An arginine flanked by other basic residues stood out on a helical surface of the target, an antibiotic biosynthesis monooxygenase from Streptomyces. An 83-residue minibinder met this surface with its second, third and fourth helices.

Target sequence: MGDMSNRPNAAERATPTALPEPPYYAAIFTSLRTDAASDTGPDDPDGYARTAERLSRLVRDIPGFLGEDFAHTPGGLAVSIAYFSDLAGIERWREHPDHLAAKRRGRARWYERYAIHIARVEQHHEFSRPV

Starting binder: SPNLTPEEREFTRQVDEAAERAMEKAKAQGKEVKSLDDLFDPVEEDPLVAAAFEAAENGDEEGRRKLKLIVQALREYLARLNQ

Backbone model:
Amino acid sequence: MGDMSNRPNAAERATPTALPEPPYYAAIFTSLRTDAASDTGPDDPDGYARTAERLSRLVRDIPGFLGEDFAHTPGGLAVSIAYFSDLAGIERWREHPDHLAAKRRGRARWYERYAIHIARVEQHHEFSRPV
Amino acid sequence: SPNLTPEEREFTRQVDEAAERAMEKAKAQGKEVKSLDDLFDPVEEDPLVAAAFEAAENGDEEGRRKLKLIVQALREYLARLNQ
Repeated sequence: MGDMSNRPNAAERATPTALPEPPYYAAIFTSLRTDAASDTGPDDPDGYARTAERLSRLVRDIPGFLGEDFAHTPGGLAVSIAYFSDLAGIERWREHPDHLAAKRRGRARWYERYAIHIARVEQHHEFSRPV
Repeated sequence: SPNLTPEEREFTRQVDEAAERAMEKAKAQGKEVKSLDDLFDPVEEDPLVAAAFEAAENGDEEGRRKLKLIVQALREYLARLNQ
């Protein structure tokens, strides 16, 4: 199981997360999911969606967490980006018991393959179309 | 933690033994252990550690507590290696 914090929260439409001035860090999780992770049916029989939702709530409590972005092409790649103020925040999340357990389950059931990249963000720019 | 029960202290010693076995395997394979992740993967194969993961996956609070102990033990093990 990779980083399940890649689900958008249910109350918001997908939009780039607002972030402070750099530097900060991005943990980039890119994955290709199995059928088990894609079949969330009415009752989420494999538990992928429930697990992702739980992890998304838990990561917000990790000291240093700044926000996240997520995108998924059905049948294709999913990309989750979790932003932290420092590397220690990424380490705290990586070692979280619920996250560890979910990652092991994901390696066994939910991902065909994945990669994670840790990057330091040096610059950012934001644009919003005027209303 | 200074407040570990005798059972928790024994569990931590057993995790240390699993880490030693994982390290011996890594050395035999020519793998360098540089981070907690490098140690976690082989340690997860240990039956004691695997049982803690399975219990935590099923929502067992004792399993979740054991995973915290495992993280603490492995972090301390790695720190001793990297002085």

All structures were modelled, so every effect on binding was a prediction, not a measurement. Each mutant was built on and compared with the template, the best design so far.

Computationally, the binder carrying p.Glu54Asp and p.Arg75Lys bound favorably compared with the starting template. Asp54, in helix 3, kept the salt bridge to target Arg104, while Lys75, in helix 4, kept that to target Glu95 and also packed against it. The shorter side chains may have fitted more closely, though neither was tested alone. Both were carried forward.

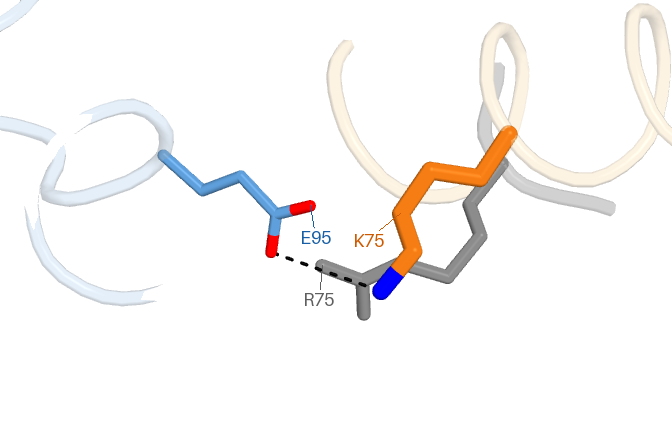
The p.Arg75Lys site is shown with target Glu95, the old side chain gray, the new one orange and the target blue. Throughout, dashed lines are the polar contacts of just the one model drawn; the description keeps to bonds found in a majority of the models.

Had the binder taken on p.Ala50Phe and p.Glu57Ile, the predicted result would have been a large loss of binding. In helix 3, Ala50 had only grazed target Arg104, whereas Glu57 had paired with it and rested on target Ala101. The mutant could not be placed reliably, so blaming lost charge or added bulk remained conjecture.

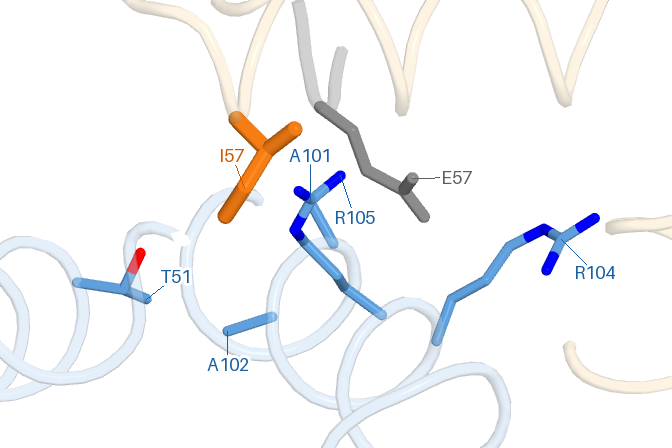
Target Ala101, Arg104 and Arg105 appear with p.Glu57Ile.

Introduced into this binder, p.Asp54Tyr was a predicted setback for binding. The salt bridge to target Arg104 gave way to a glancing contact, suggesting that the ring did not compensate for the missing carboxylate.

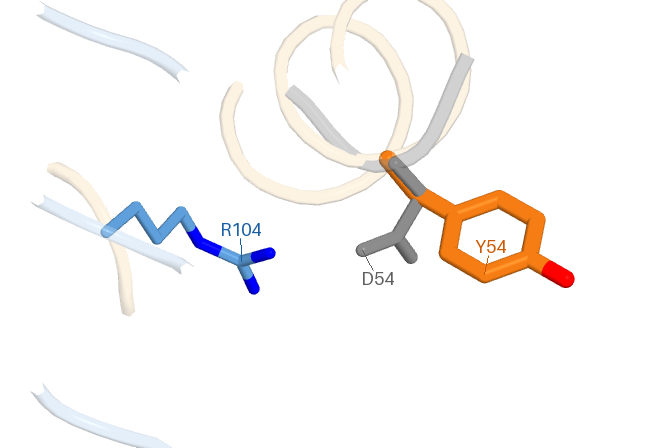
Target Arg104 appears with p.Asp54Tyr.

By the model's reckoning, the mutant with p.Phe40Ile and p.Arg64Lys was a stronger binder than the template. Ile40, in helix 2, merely brushed target Leu100, against which phenylalanine had packed. Lys64, in helix 4, stayed near the like-charged target Arg54, but kept the bridge to target Asp98 and added packing against it and neighboring Pro97. This perhaps outweighed a bridge lost between binder Asp37 and target Lys103. Both mutations entered the template.

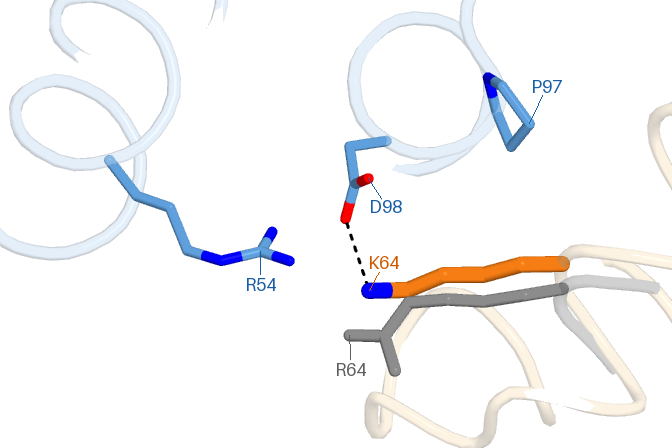
Target Arg54, Pro97 and Asp98 appear with p.Arg64Lys.

Put simply, p.Asp37Met with p.Lys75Arg was expected to make the binder stick far less tightly. Met37, in helix 2, lay against target Arg94 and Leu100 but could not replace the salt bridge to the former. Arg75 still paired with target Glu95, yet helix 4 lost packing on that residue and on target Pro97 and Asp98. Either mutation could have been responsible.

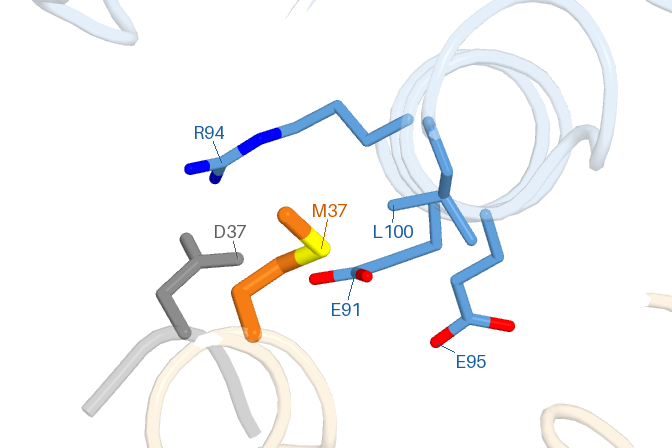
Target Arg94 and Leu100 appear with p.Asp37Met.

In the computation, the binder carrying p.Asp41Glu bound more favorably than the template. Both acids, in helix 2, touched and paired with target Arg107, but binder Asp37 now regained its bridge to target Lys103. The extra methylene may have let the helix satisfy both pairings at once. Glu41 was retained.

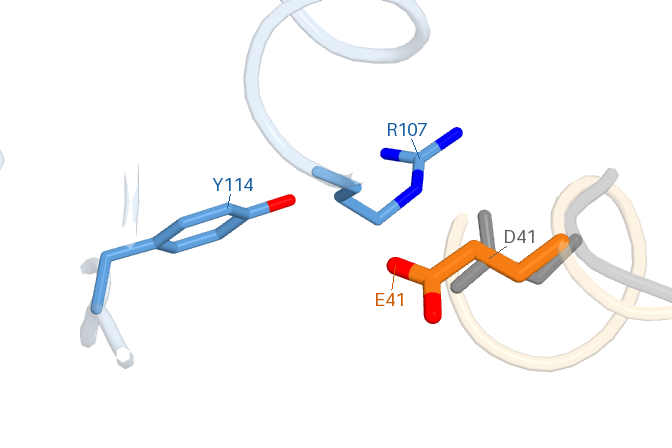
Target Arg107 and Tyr114 appear with p.Asp41Glu.

Had the binder adopted p.Glu45His and p.Lys68Met, predicted binding would have been essentially unchanged. Neither side chain at position 45 engaged the target steadily, and Met68 lay against target Pro97 as lysine had, a contact that apparently needed no charge. The template was kept.

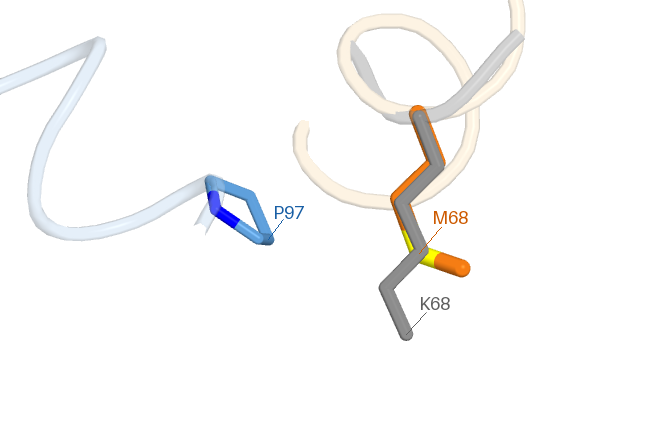
Target Pro97 appears with p.Lys68Met.

Introduced together, p.Asp37Arg and p.Lys75Arg were a severe setback for modelled binding. Asp37 had bridged target Arg94 and Lys103; arginine reached target Glu91 instead, but put a positive charge against Arg94. Repulsion plausibly contributed, although Arg75 also gave up packing on target Glu95 while keeping the salt bridge.

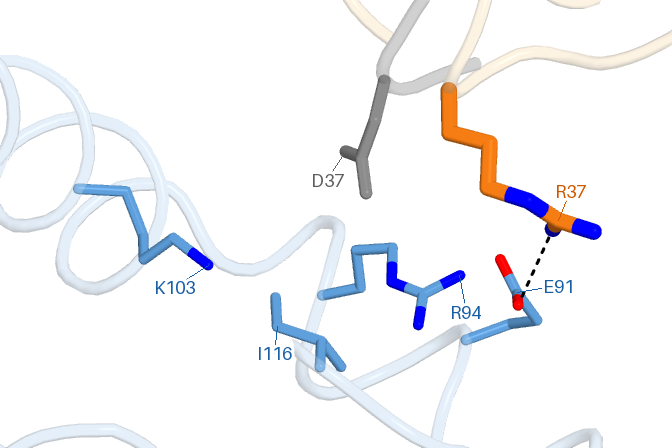
Target Glu91, Arg94 and Lys103 appear with p.Asp37Arg.

As the model judged it, the p.Lys64Arg mutant was a weaker binder than the template. Arginine kept both packing and salt bridge at target Asp98 and no longer lay close to target Arg54, but it lost contact with target Pro97. This isolated reversion suggested that lysine's fit against the proline mattered more than escaping the nearby positive charge.

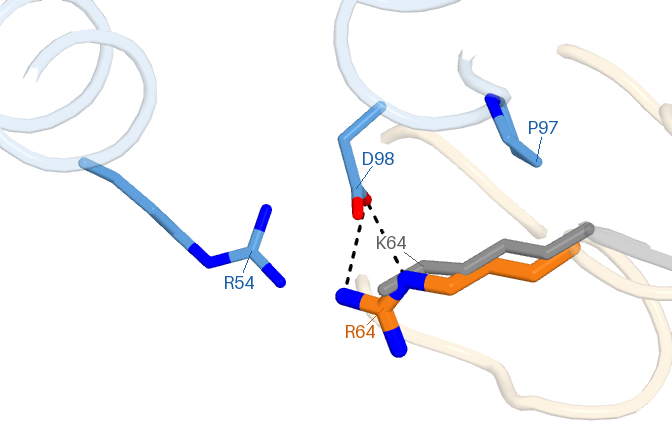
Target Arg54, Pro97 and Asp98 appear with p.Lys64Arg.

In plain terms, p.Glu57Lys was predicted to make the binder hold on much less tightly. Both the packing on target Ala101 and the bridge to target Arg104 disappeared, and the lysine sat near target Arg105. A single charge reversal had apparently exchanged attraction for repulsion.

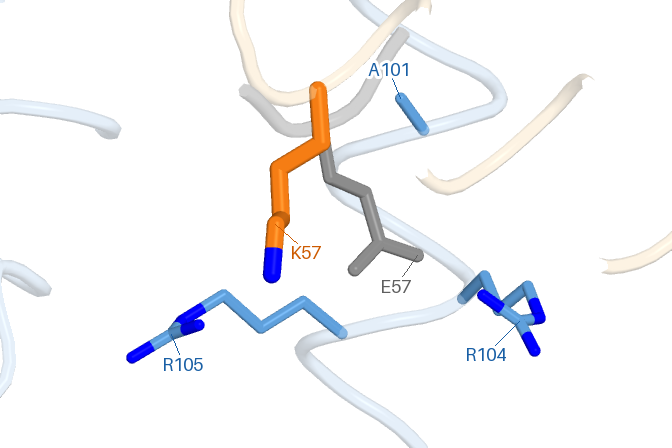
Target Ala101, Arg104 and Arg105 appear with p.Glu57Lys.

Computationally, the binder carrying p.Glu41Arg and p.Lys75Tyr bound unfavorably compared with the template. Arg41 still touched target Arg107, but now as a like charge, and Tyr75 offered target Glu95 a hydrogen bond in place of a salt bridge. Binder Asp37 also lost its bridge to target Lys103, so the cost may have been spread over several ion pairs.

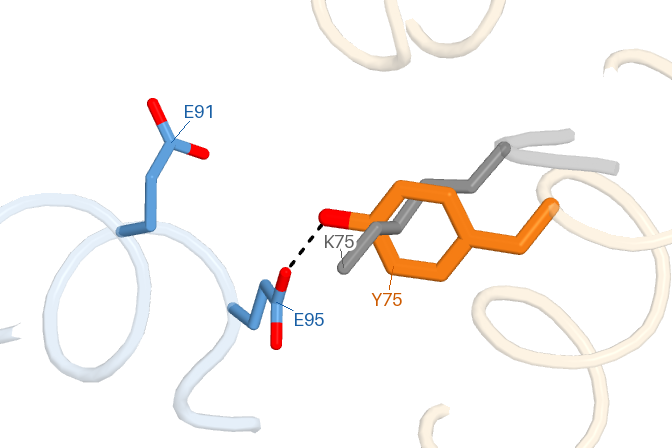
Target Glu91 and Glu95 appear with p.Lys75Tyr.

Had the binder acquired p.Glu41Asp and p.Glu57Asp, the expected result would have been a loss of binding. Asp41 bridged target Arg107 without packing against it, while Asp57 left target Ala101 and Arg104 for Arg105. Binder Ile40 and Phe53 lost their packing on target Leu100 and Ala101, respectively. With charge conserved, side-chain reach seemed the likely cause.

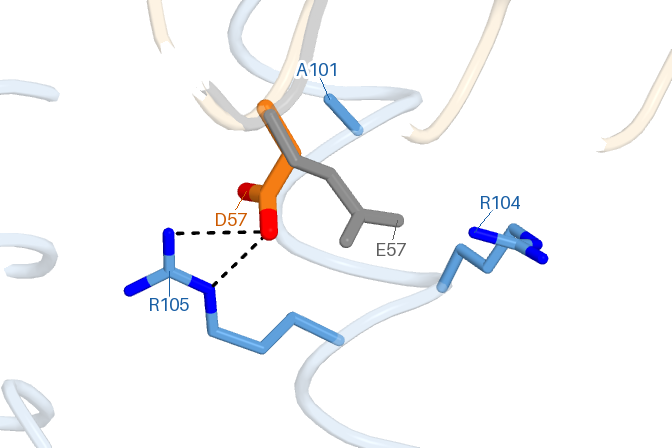
Target Ala101, Arg104 and Arg105 appear with p.Glu57Asp.

Introduced as a pair, p.Leu36His and p.Asp54Gln were about neutral for predicted binding. His36 hydrogen-bonded to target Glu95, which leucine had scarcely reached, while Gln54 gave up the bridge to target Arg104. Binder Glu44 picked up that arginine, and other contacts shifted in both directions, so gains may have offset losses. Neither mutation was kept.

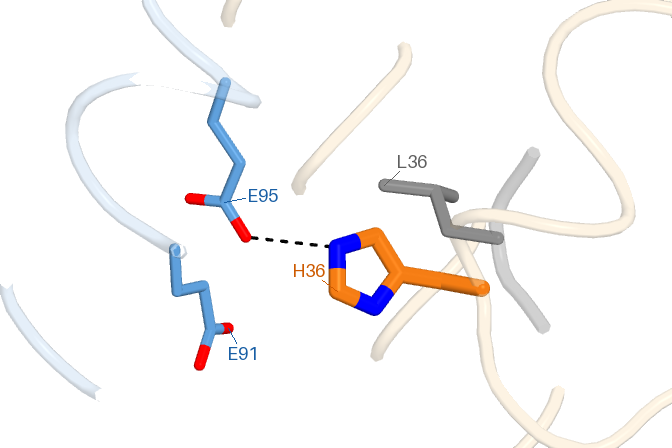
Target Glu91 and Glu95 appear with p.Leu36His.

By the model's estimate, the mutant with p.Phe53Ile and p.Asp54Glu was a far weaker binder than the template. Phe53, in helix 3, had spanned target Leu100, Ala101 and Arg104; isoleucine missed the leucine. Glu54 made little contact with target Arg104, and binder Lys64 lost its hold on target Pro97 and Asp98. Since Glu54 had formed a bridge in the starting design, removal of the ring was a plausible but unproven cause.

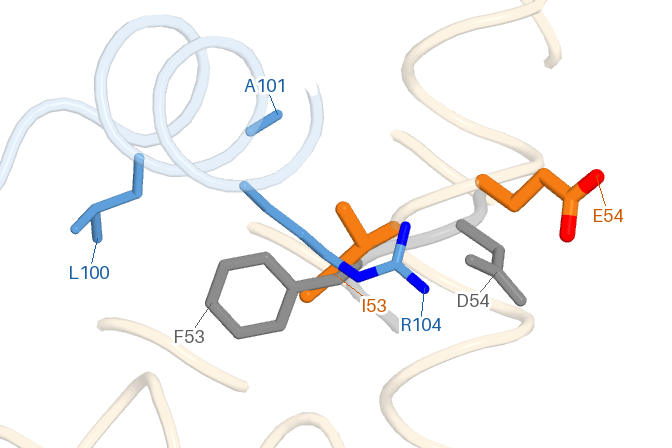
Target Leu100, Ala101 and Arg104 appear with p.Phe53Ile and p.Asp54Glu.

Simply stated, p.Ala50Gln with p.Phe53Tyr made the modelled binder stick less tightly. Gln50 remained marginal to target Arg104, and Tyr53 kept the partners of phenylalanine, so the local contacts did not explain the result. Elsewhere, binder Ile40 and Lys64 lost packing on target Leu100 and Asp98, respectively.

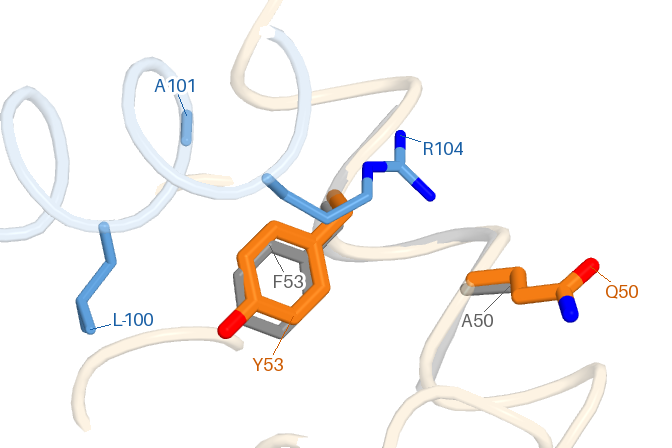
Target Leu100, Ala101 and Arg104 appear with p.Phe53Tyr and p.Ala50Gln.

As computed, the binder carrying p.Glu41Gly and p.Phe53Val bound far less favorably than the template. No dependable binding arrangement emerged. Glycine removed the acid facing target Arg107 and may have loosened helix 2, while valine offered much less surface to the patch around target Leu100.

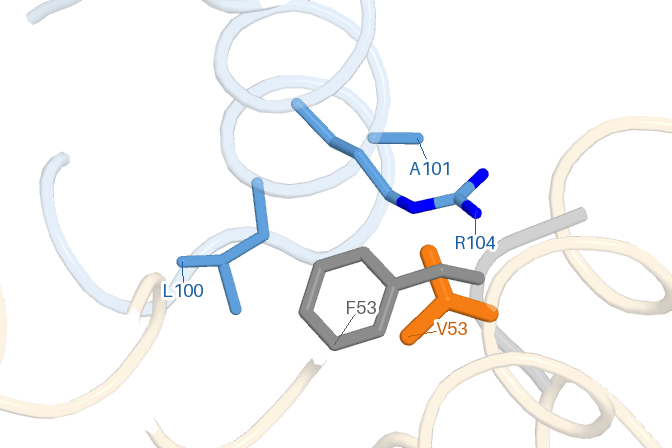
Target Leu100, Ala101 and Arg104 appear with p.Phe53Val.

Had the binder taken on p.Ala50Glu and p.Glu57Lys, predicted binding would have fallen steeply. Glu50 turned a faint contact with target Arg104 into a salt bridge, but Lys57 abandoned target Ala101 and Arg104 to lie against Arg105. The new ion pair did not rescue a charge reversal that had already proved costly alone.

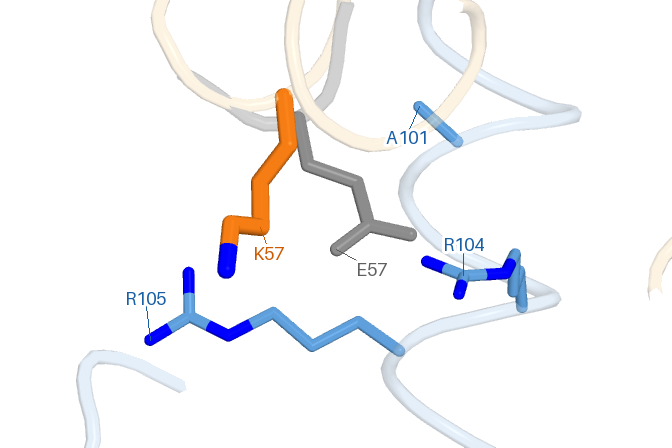
Target Ala101, Arg104 and Arg105 are drawn with p.Glu57Lys.

Introduced into this binder, p.Ala56Leu and p.Leu67Phe were a major setback for computed binding. Ala56 had hardly met target Ala101, whereas leucine packed against target Pro97; Phe67 kept the contact with that proline and added target Leu100. Binder Lys64, however, lost its packing on target Pro97 and Asp98, suggesting that the larger residues had crowded it out.

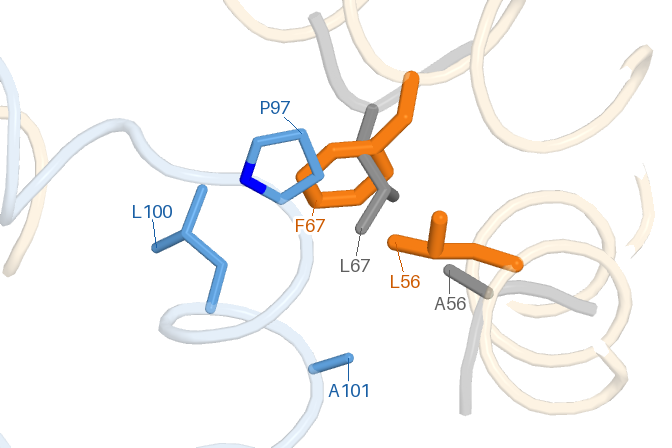
Target Pro97, Leu100 and Ala101 appear with p.Leu67Phe and p.Ala56Leu.

The best design overall therefore combined p.Phe40Ile, p.Asp41Glu, p.Glu54Asp, p.Arg64Lys and p.Arg75Lys. It was predicted to bind far better than the starting binder, through a confidently modelled interface.

Final binder: SPNLTPEEREFTRQVDEAAERAMEKAKAQGKEVKSLDDLIEPVEEDPLVAAAFDAAENGDEEGKRKLKLIVQALKEYLARLNQ

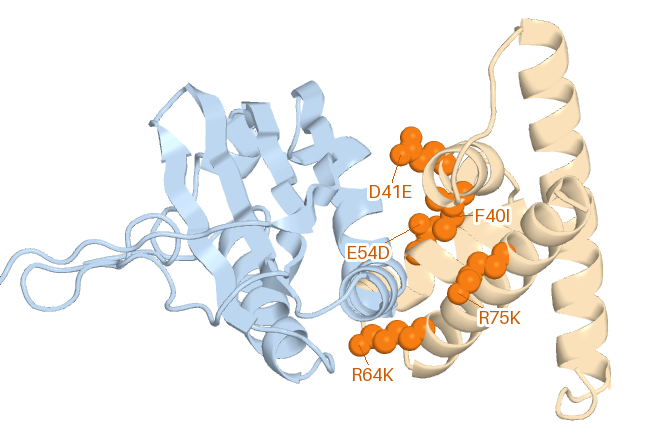
The final complex is shown with the target pale blue, the binder pale orange and side chains that differ from the start as orange spheres.

Taken together, the predictions favored complementary charges around a small nonpolar patch. On the basic side, binder Asp37 paired with target Arg94 and Lys103, binder Glu41 and Glu44 with target Arg107, and binder Asp54 and Glu57 with target Arg104. On the acidic side, binder Lys64 and Lys75 met target Asp98 and Glu95, the latter also covered by binder Val71. Between them, binder Phe53 and Ile40 lay on target Leu100, and binder Leu67 and Lys68 on target Pro97. Shape counted alongside charge, with glutamate preferred to aspartate at position 41 and lysine to arginine at 64. The predictions argued most directly against a positive charge at 57 and tyrosine at 54 and, from paired mutations only, against removing the acids at 37 or 41, replacing Phe53, or enlarging 56 and 67 together.